Q: The target is a restriction endonuclease from an Acholeplasmataceae bacterium.

Target sequence: MMDIIKKDKNLPLKLIKDLPVLPRPYARDIYLFSTHVAGTSHAEGIDGIVRGLKEGDELRFLREPENMHDELAIAVITKKDEKIGYVPRFDNPVFARLLDAGKLLFGKIKAMSKIGNWHKIEIDIYLRD

Starting minibinder: SREEKLKFVLFDLADYFYRRARNRRERRRLEKFRADLERAEDDERELDEELRKLFYLYREIIRR

Predicted complex (target, then binder):
């Protein structure tokens, strides 16, 4: 009984504020690469979106094979489903192949800064086991 | 399987890096990676370690 309860403390329930905390994915996340989000200046509403982001926030990657400029394009999406830009095109040959092979990749915000009107959002890319 | 697909992708990426290598040292590192990959089992943990090694090579050979 106690062992089961301790496992469940990890715990969807509530624990959550206090405990929140300990998603098992951390134990299996493998750092691969650091880069930035390309094209943030073209993301609609980017100023408002960035105000809601912080270091450590998780980002999703979504393939856009229909993208007319780059069939290997990978959109970067917040957990609120807001597109903030793309994985830099130079890296797409590597990451698109991994995504298309079914590997679960995600990003975490490493740093954010603003240079003029440009939002520089640096990210770390991880493999989730 | 996912493991088989990953292994094929790793070989494909190693060939991609090999064609972009600038000197004999870089080519030898990729040849060693390829040899190690050939010996790797179709096991997710082992292939994830090969993927990690591949990204060290990506940073040094391609991204510089």
């Amino acid at each position: 009984m106690m062992d089961i309860i301790k496992k469940d403390k990890n715990l969807p329930l509530k624990l959550i504020k206090d405990l929140p905390v300990l998603p098992r994915p951390y134990a299996r996340d493998i750092y691969l690469f650091s880069t930035h989000v390309a094209g943030t200046s073209h993301a609609e509403g980017i100023d408002g979106i960035v105000r809601g982001l912080k270091e450590g926030d998780e980002l999703r990657f979504l393939r856009e094979p229909e993208n007319m400029h780059d069939e290997l394009a990978i959109a970067v999406i917040t957990k609120k489903d807001e597109k903030i830009g793309y994985v830099p095109r130079f890296d797409n040959p590597v990451f698109a192949r991994l995504l298309d092979a079914g590997k679960l990749l995600f990003g975490k915000i490493k740093a954010m800064s603003k240079i003029g009107n440009w939002h520089k959002i640096e990210i770390d890319i991880y493999l989730r086991d | 399987s996912r493991e088989e697909k990953l292994k094929f992708v790793l070989f494909d990426l190693a060939d991609y890096f090999y064609r972009r290598a600038r000197n004999r040292r870089e080519r030898r590192r990729l040849e060693k990676f390829r040899a190690d990959l050939e010996r790797a089992e179709d096991d997710e943990r082992e292939l994830d370690e090969e993927l990690r090694k591949l990204f060290y090579l990506y940073r040094e050979i391609i991204r510089r």

A: All structures and effects here are computed, not measured, and each outcome comes from comparing predicted interfaces.

Q: Should the binder's Tyr56→Lys variant be considered a predicted downgrade from the starting design?

A: No, an upgrade, and it becomes the best design so far. Neither side chain at this third-helix position touches the target steadily, so the contacts don't explain the gain.

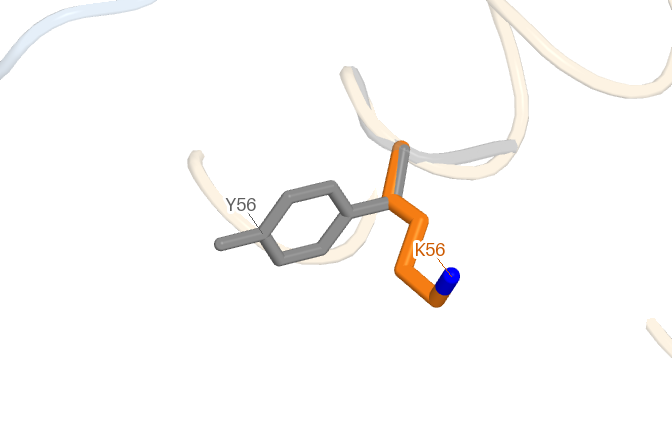
Tyr56→Lys, with the old side chain gray and the new one orange; target residues, blue in the close-ups, are too distant to appear here. Only one of the repeated predictions is pictured each time, with dashes for its possible hydrogen bonds; a bond that most other predictions lack is treated as absent in the text.

Q: Is the binder predicted to bind better with Lys5→Glu?

A: No, about the same, so Lys5 stays. In the first helix, lysine grazes the target's Ala101, while glutamate forms a salt bridge with the target's Lys103. Exposed charge pairs often add little, since water competes for both partners.

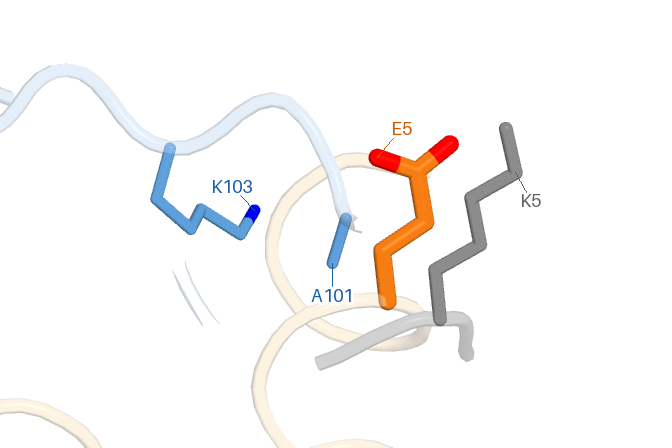
Lys5→Glu beside the target's Ala101 and Lys103.

Q: Is Arg63→Leu tolerated without loss of predicted affinity?

A: No, much is lost, and the binder cannot be placed reliably. Near the end of the third helix, Arg63 lies against the target's Phe33 and Phe90 and forms a salt bridge with its Asp91. Leucine is shorter and cannot pair with that charge.

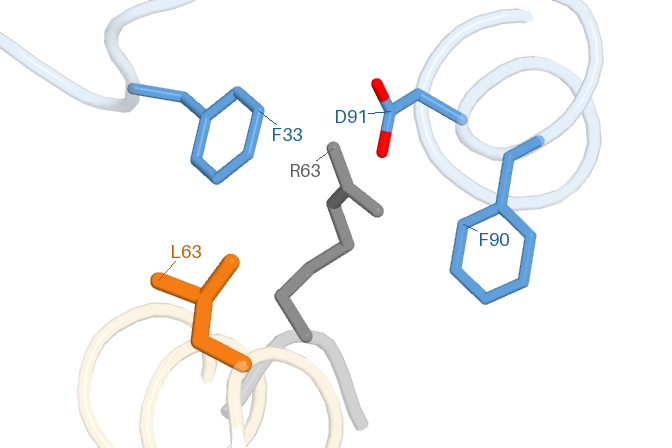
Arg63→Leu overlaid on the earlier pose, with the target's Phe33, Phe90 and Asp91.

Q: Is the Tyr58→Phe variant expected to bind worse?

A: Yes, far worse. The ring still rests on the target's Phe33 and Val94, but the hydrogen bond to its Asp91 goes with the hydroxyl. The binder's Arg63 also loses its contacts, suggesting that this bond steadies the end of the helix.

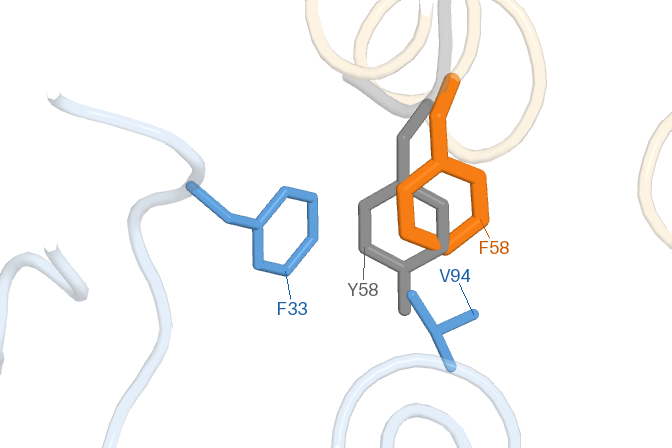
Tyr58→Phe in the new pose, with the target's Phe33 and Val94.

Q: Do Asp42→Ile, Phe55→Val and Arg59→Lys together make a predicted downgrade?

A: Yes, a large one, with no dependable binding position. Asp42, in a loop, has no lasting target contact. Phe55 covers a hydrophobic patch of the target's Leu32, Phe33, Val94, Phe95 and Leu98, while Arg59 hydrogen-bonds to that leucine 32 backbone and leans on Phe33. No single replacement can be blamed.

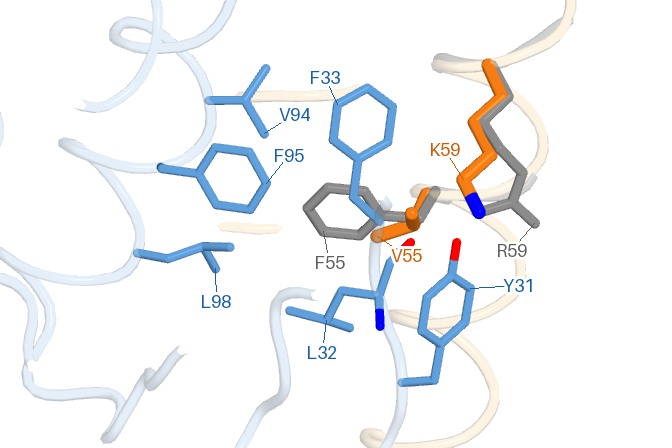
Phe55→Val and Arg59→Lys overlaid on the earlier pose, near the target's Leu32, Phe33 and Phe95.

Q: Does the modelled binding improve with Glu46→Gln, Arg52→Val and Lys53→Met?

A: Yes, and all three carry forward in the best design so far. Binder positions 46 and 53 make no steady target contact before or after. Arg52 sits near the target's like-charged Arg28, whereas valine brushes its Ile30 and Leu32. Relieving repulsion may help, but the three effects can't be separated.

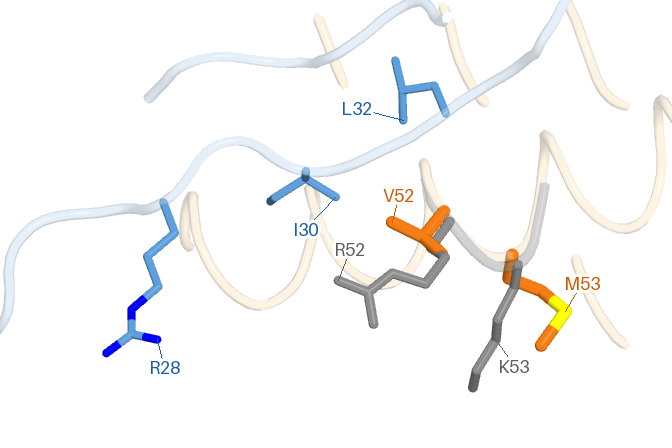
Arg52→Val and Lys53→Met, with the target's Arg28, Ile30 and Leu32.

Q: Are Glu44→Asp, Tyr58→Glu and Arg63→Ile tolerated without loss of predicted affinity?

A: No, it falls steeply, and the placement becomes uncertain. Position 44 stays acidic, where glutamate lies near the target's Asp129. The other replacements remove an aromatic ring and both polar partners of the target's Asp91, a plausible cause, though not an isolated one.

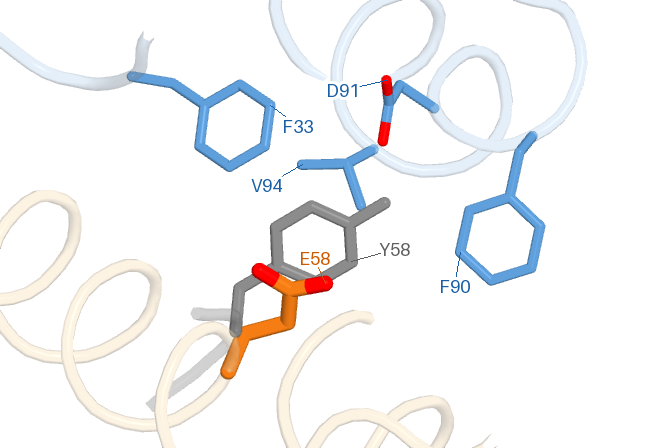
Tyr58→Glu overlaid on the earlier pose, with the target's Phe33, Phe90, Asp91 and Val94.

Q: Is the Arg63→Lys variant expected to bind worse?

A: Yes, much worse. Lysine keeps the packing against the target's Phe33 and Phe90 and the salt bridge to its Asp91, so the contacts leave this unexplained. Perhaps arginine's flat guanidinium group suits aromatic neighbors and a carboxylate better.

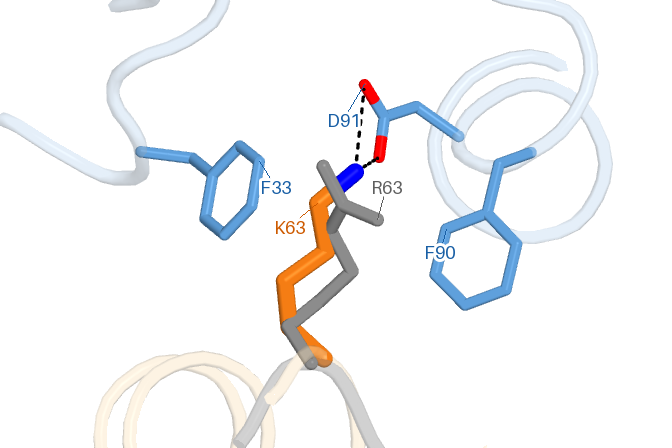
Arg63→Lys with the target's Phe33, Phe90 and Asp91.

Q: Should Asp12→Ile count as a predicted downgrade?

A: Yes. Asp12, in the first helix, forms a salt bridge with the target's Arg97, which isoleucine only skims. The binder's Leu13 also trades contact with Arg97 for the target's Leu98. This charge pair appears to be useful.

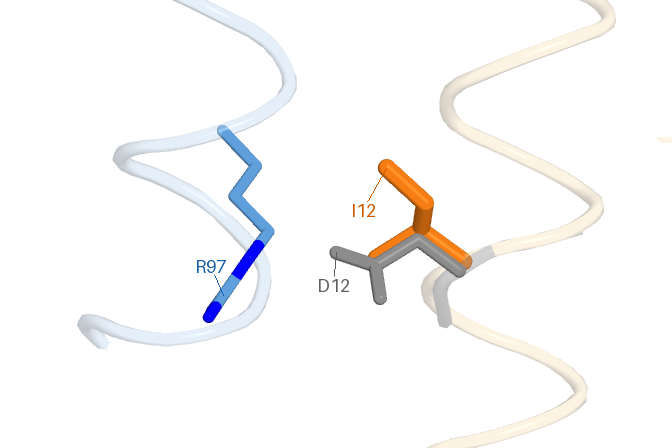
Asp12→Ile beside the target's Arg97.

Q: Is binding predicted to be better with Phe55→Tyr?

A: No, far worse, and no trustworthy arrangement emerges. Phe55 sits in the hydrophobic patch around the target's Leu32 and Phe95, where an added hydroxyl probably finds too little room or no polar partner.

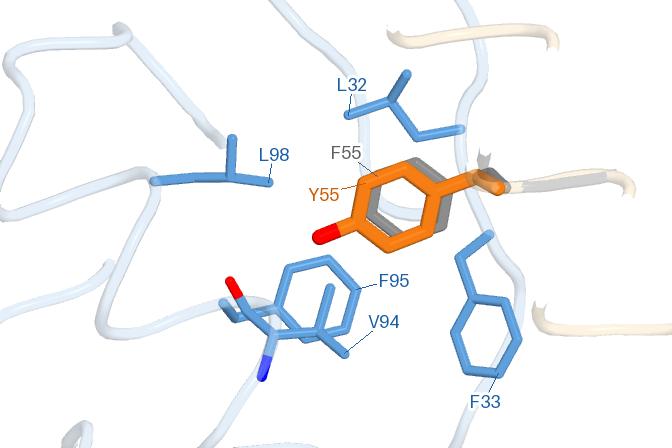
Phe55→Tyr overlaid on the earlier pose, with the target's Leu32, Phe33, Val94, Phe95 and Leu98.

Q: Is Phe17→Tyr tolerated in the predictions?

A: Yes, with affinity essentially unchanged, so Phe17 stays. Phenylalanine in the first helix rests on the target's Val94, while tyrosine lightly touches that residue and Pro93. The binder's Ile62 loses contact with the target's Phe90, at no evident net cost.

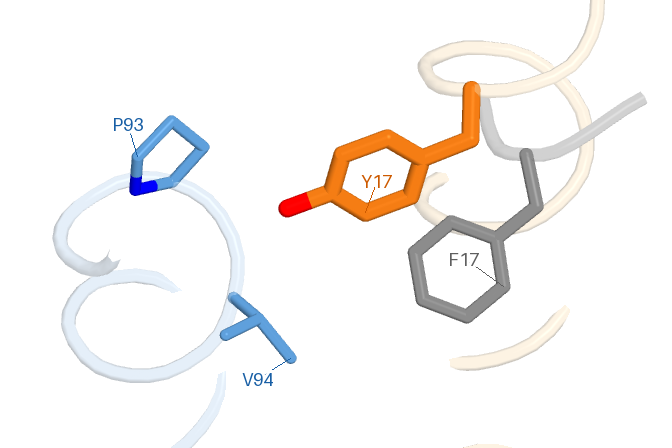
Phe17→Tyr near the target's Pro93 and Val94.

Q: Is the Arg63→Glu variant expected to bind worse?

A: Yes, by a wide margin, and the binder shifts position. Glutamate still meets the target's Phe33, but loses its Phe90 and the salt bridge to its Asp91. The reversed charge probably repels that aspartate, and new contacts elsewhere don't compensate.

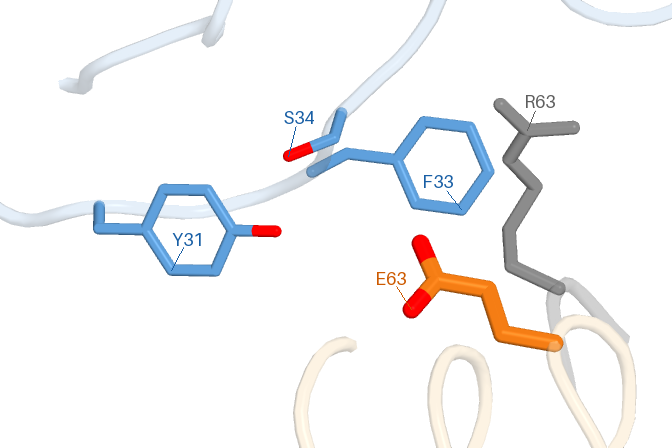
Arg63→Glu in the new pose, with the target's Tyr31, Phe33 and Ser34.

Q: Is Arg59→Asn a predicted downgrade?

A: Yes, a severe one. Arg59 reaches from the third helix to a target strand, hydrogen-bonding to the Leu32 backbone and lying against Phe33. Asparagine hardly reaches either, so it is probably too short.

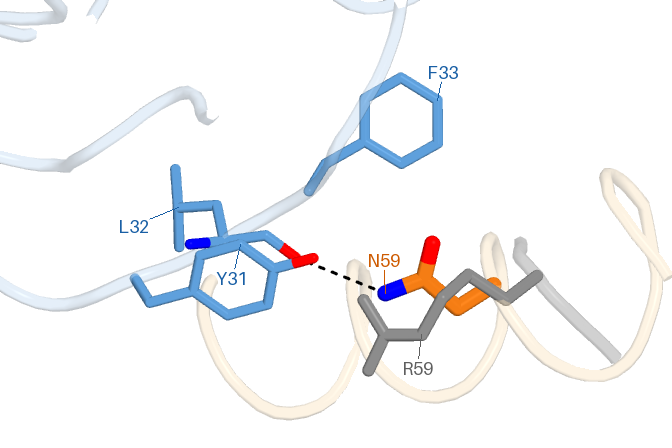
Arg59→Asn with the target's Tyr31, Leu32 and Phe33.

Q: Does Arg45→Glu improve the modelled binding?

A: No, it is about the same, and Arg45 is retained. The replacement removes a positive charge near the target's Arg24. Glutamate just touches the target's Arg28, which gains a salt bridge with the binder's Asp48. These seemingly favorable changes bring no clear benefit.

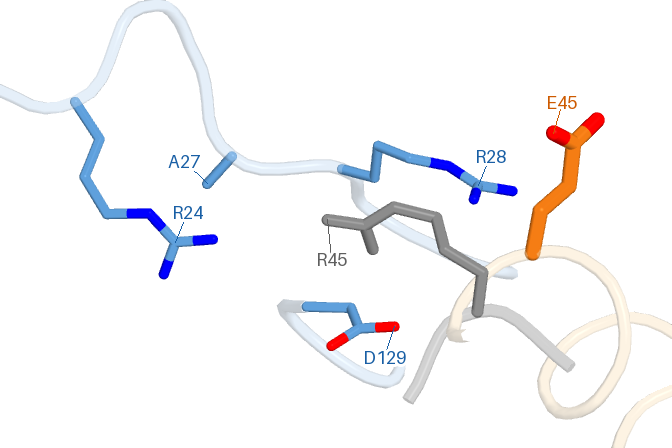
Arg45→Glu with the target's Arg24, Ala27, Arg28 and Asp129.

Q: Is Val9→Ala tolerated without loss of predicted affinity?

A: Yes, with no real change, so it isn't adopted. Valine packs against the target's Arg97, while alanine only grazes that residue and Ala101. The binder's Asp12 and Leu13 gain packing nearby, perhaps making up the difference.

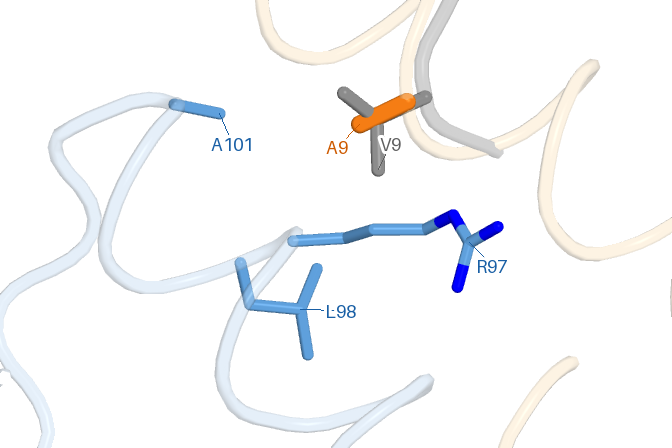
Val9→Ala with the target's Arg97, Leu98 and Ala101.

Q: Is the Leu13→Ile variant expected to bind worse?

A: No, about equally, and Leu13 remains. Both side chains contact the target's Val94 and Arg97, and isoleucine adds its Leu98. Either hydrophobic shape seems adequate.

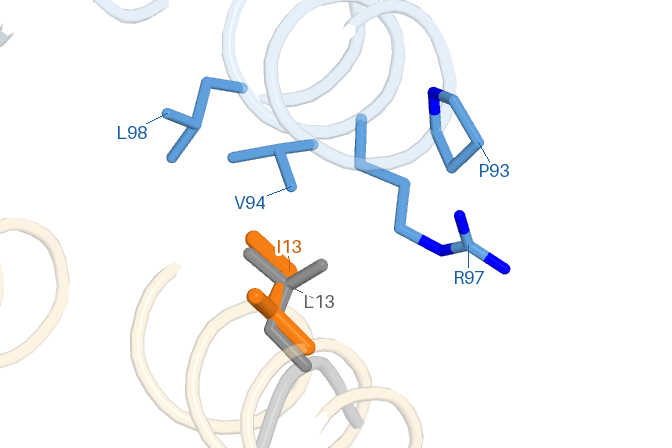
Leu13→Ile with the target's Pro93, Val94, Arg97 and Leu98.

Q: Do Glu44→His, Arg59→Tyr and Ile62→Gln amount to a predicted downgrade?

A: Yes, a major one, leaving the binder's position unresolved. An acid near the target's Asp129 goes, but so do the arginine that bonds to its Leu32 backbone and the isoleucine against its Phe90. Losing Arg59 is a likely contributor, given the asparagine result, but this variant doesn't isolate it.

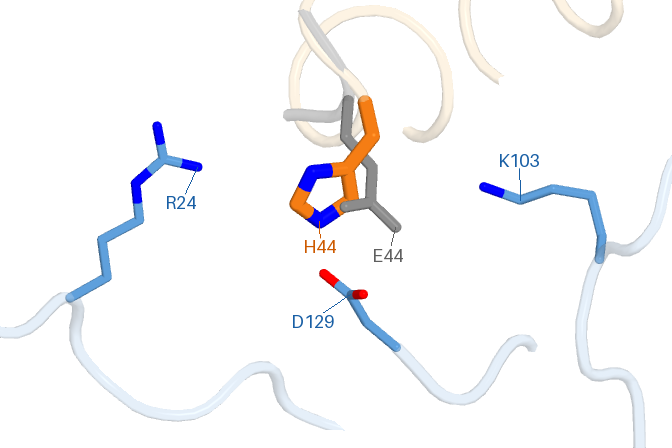
Glu44→His overlaid on the earlier pose, with the target's Arg24, Lys103 and Asp129.

Q: Is the binder predicted to bind better with Phe55→Val alone?

A: Yes, and it becomes the best design so far. Valine keeps contact with the target's Leu32, Phe33 and Phe95, giving up its Val94 and Leu98. The binder's Leu51 gains packing on the target's Lys103 and Leu127, and Glu44 no longer sits close to the target's Asp129. A smaller side chain may let the helix settle more comfortably. The earlier setback involving Val55 probably reflects the accompanying replacements or the different surrounding sequence.

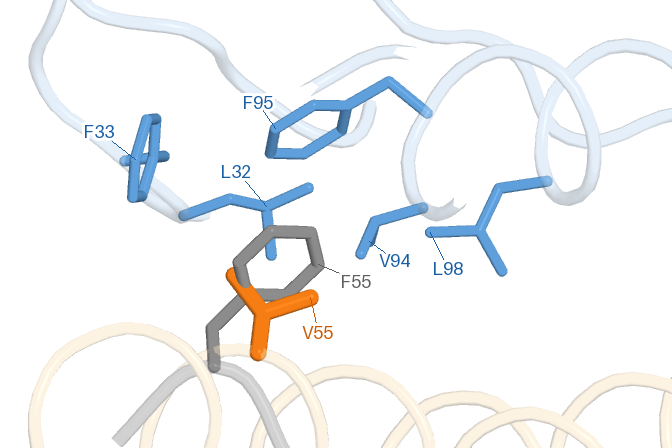
Phe55→Val with the target's Leu32, Phe33, Val94, Phe95 and Leu98.

Q: Which design is best overall?

A: The one carrying Tyr56→Lys, Glu46→Gln, Arg52→Val, Lys53→Met and Phe55→Val. It is predicted to bind far better than the starting design, with a confidently modelled interface.

Final sequence: SREEKLKFVLFDLADYFYRRARNRRERRRLEKFRADLERAEDDERQLDEELVMLVKLYREIIRR

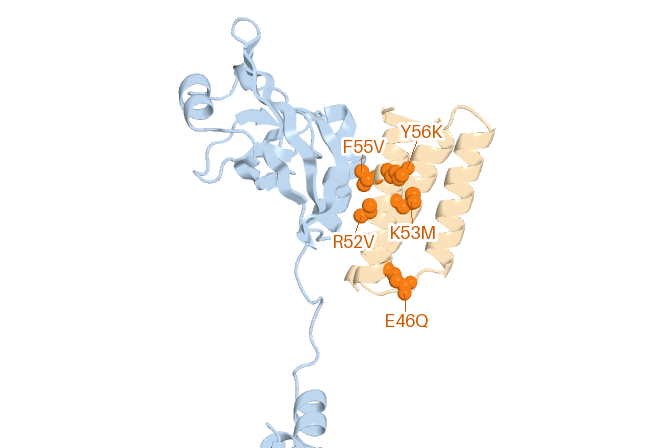
The final complex, with the target pale blue, the binder pale orange and the side chains that differ from the start as orange spheres.

Q: What does this target want from a binder?

A: The predictions favor a third helix that combines hydrophobic packing with specific polar anchors. Binder Tyr58 and Arg63 engage the target's Asp91, and Arg59 reaches its Leu32 backbone, with all three resting on its Phe33. Every replacement tried at these positions fares far worse, even phenylalanine at 58 or lysine at 63.

Binder Leu51 and position 55 cover the hydrophobic patch around the target's Leu32. At 55, compact, nonpolar valine is favored over phenylalanine, and tyrosine is best avoided.

In the first helix, the predictions favor keeping Asp12 opposite the target's Arg97, while positions 5, 9, 13 and 17 accept the replacements tried. Extra salt bridges around the margins bring no clear predicted gain, so the priority is to preserve the anchors and fit the hydrophobic patch.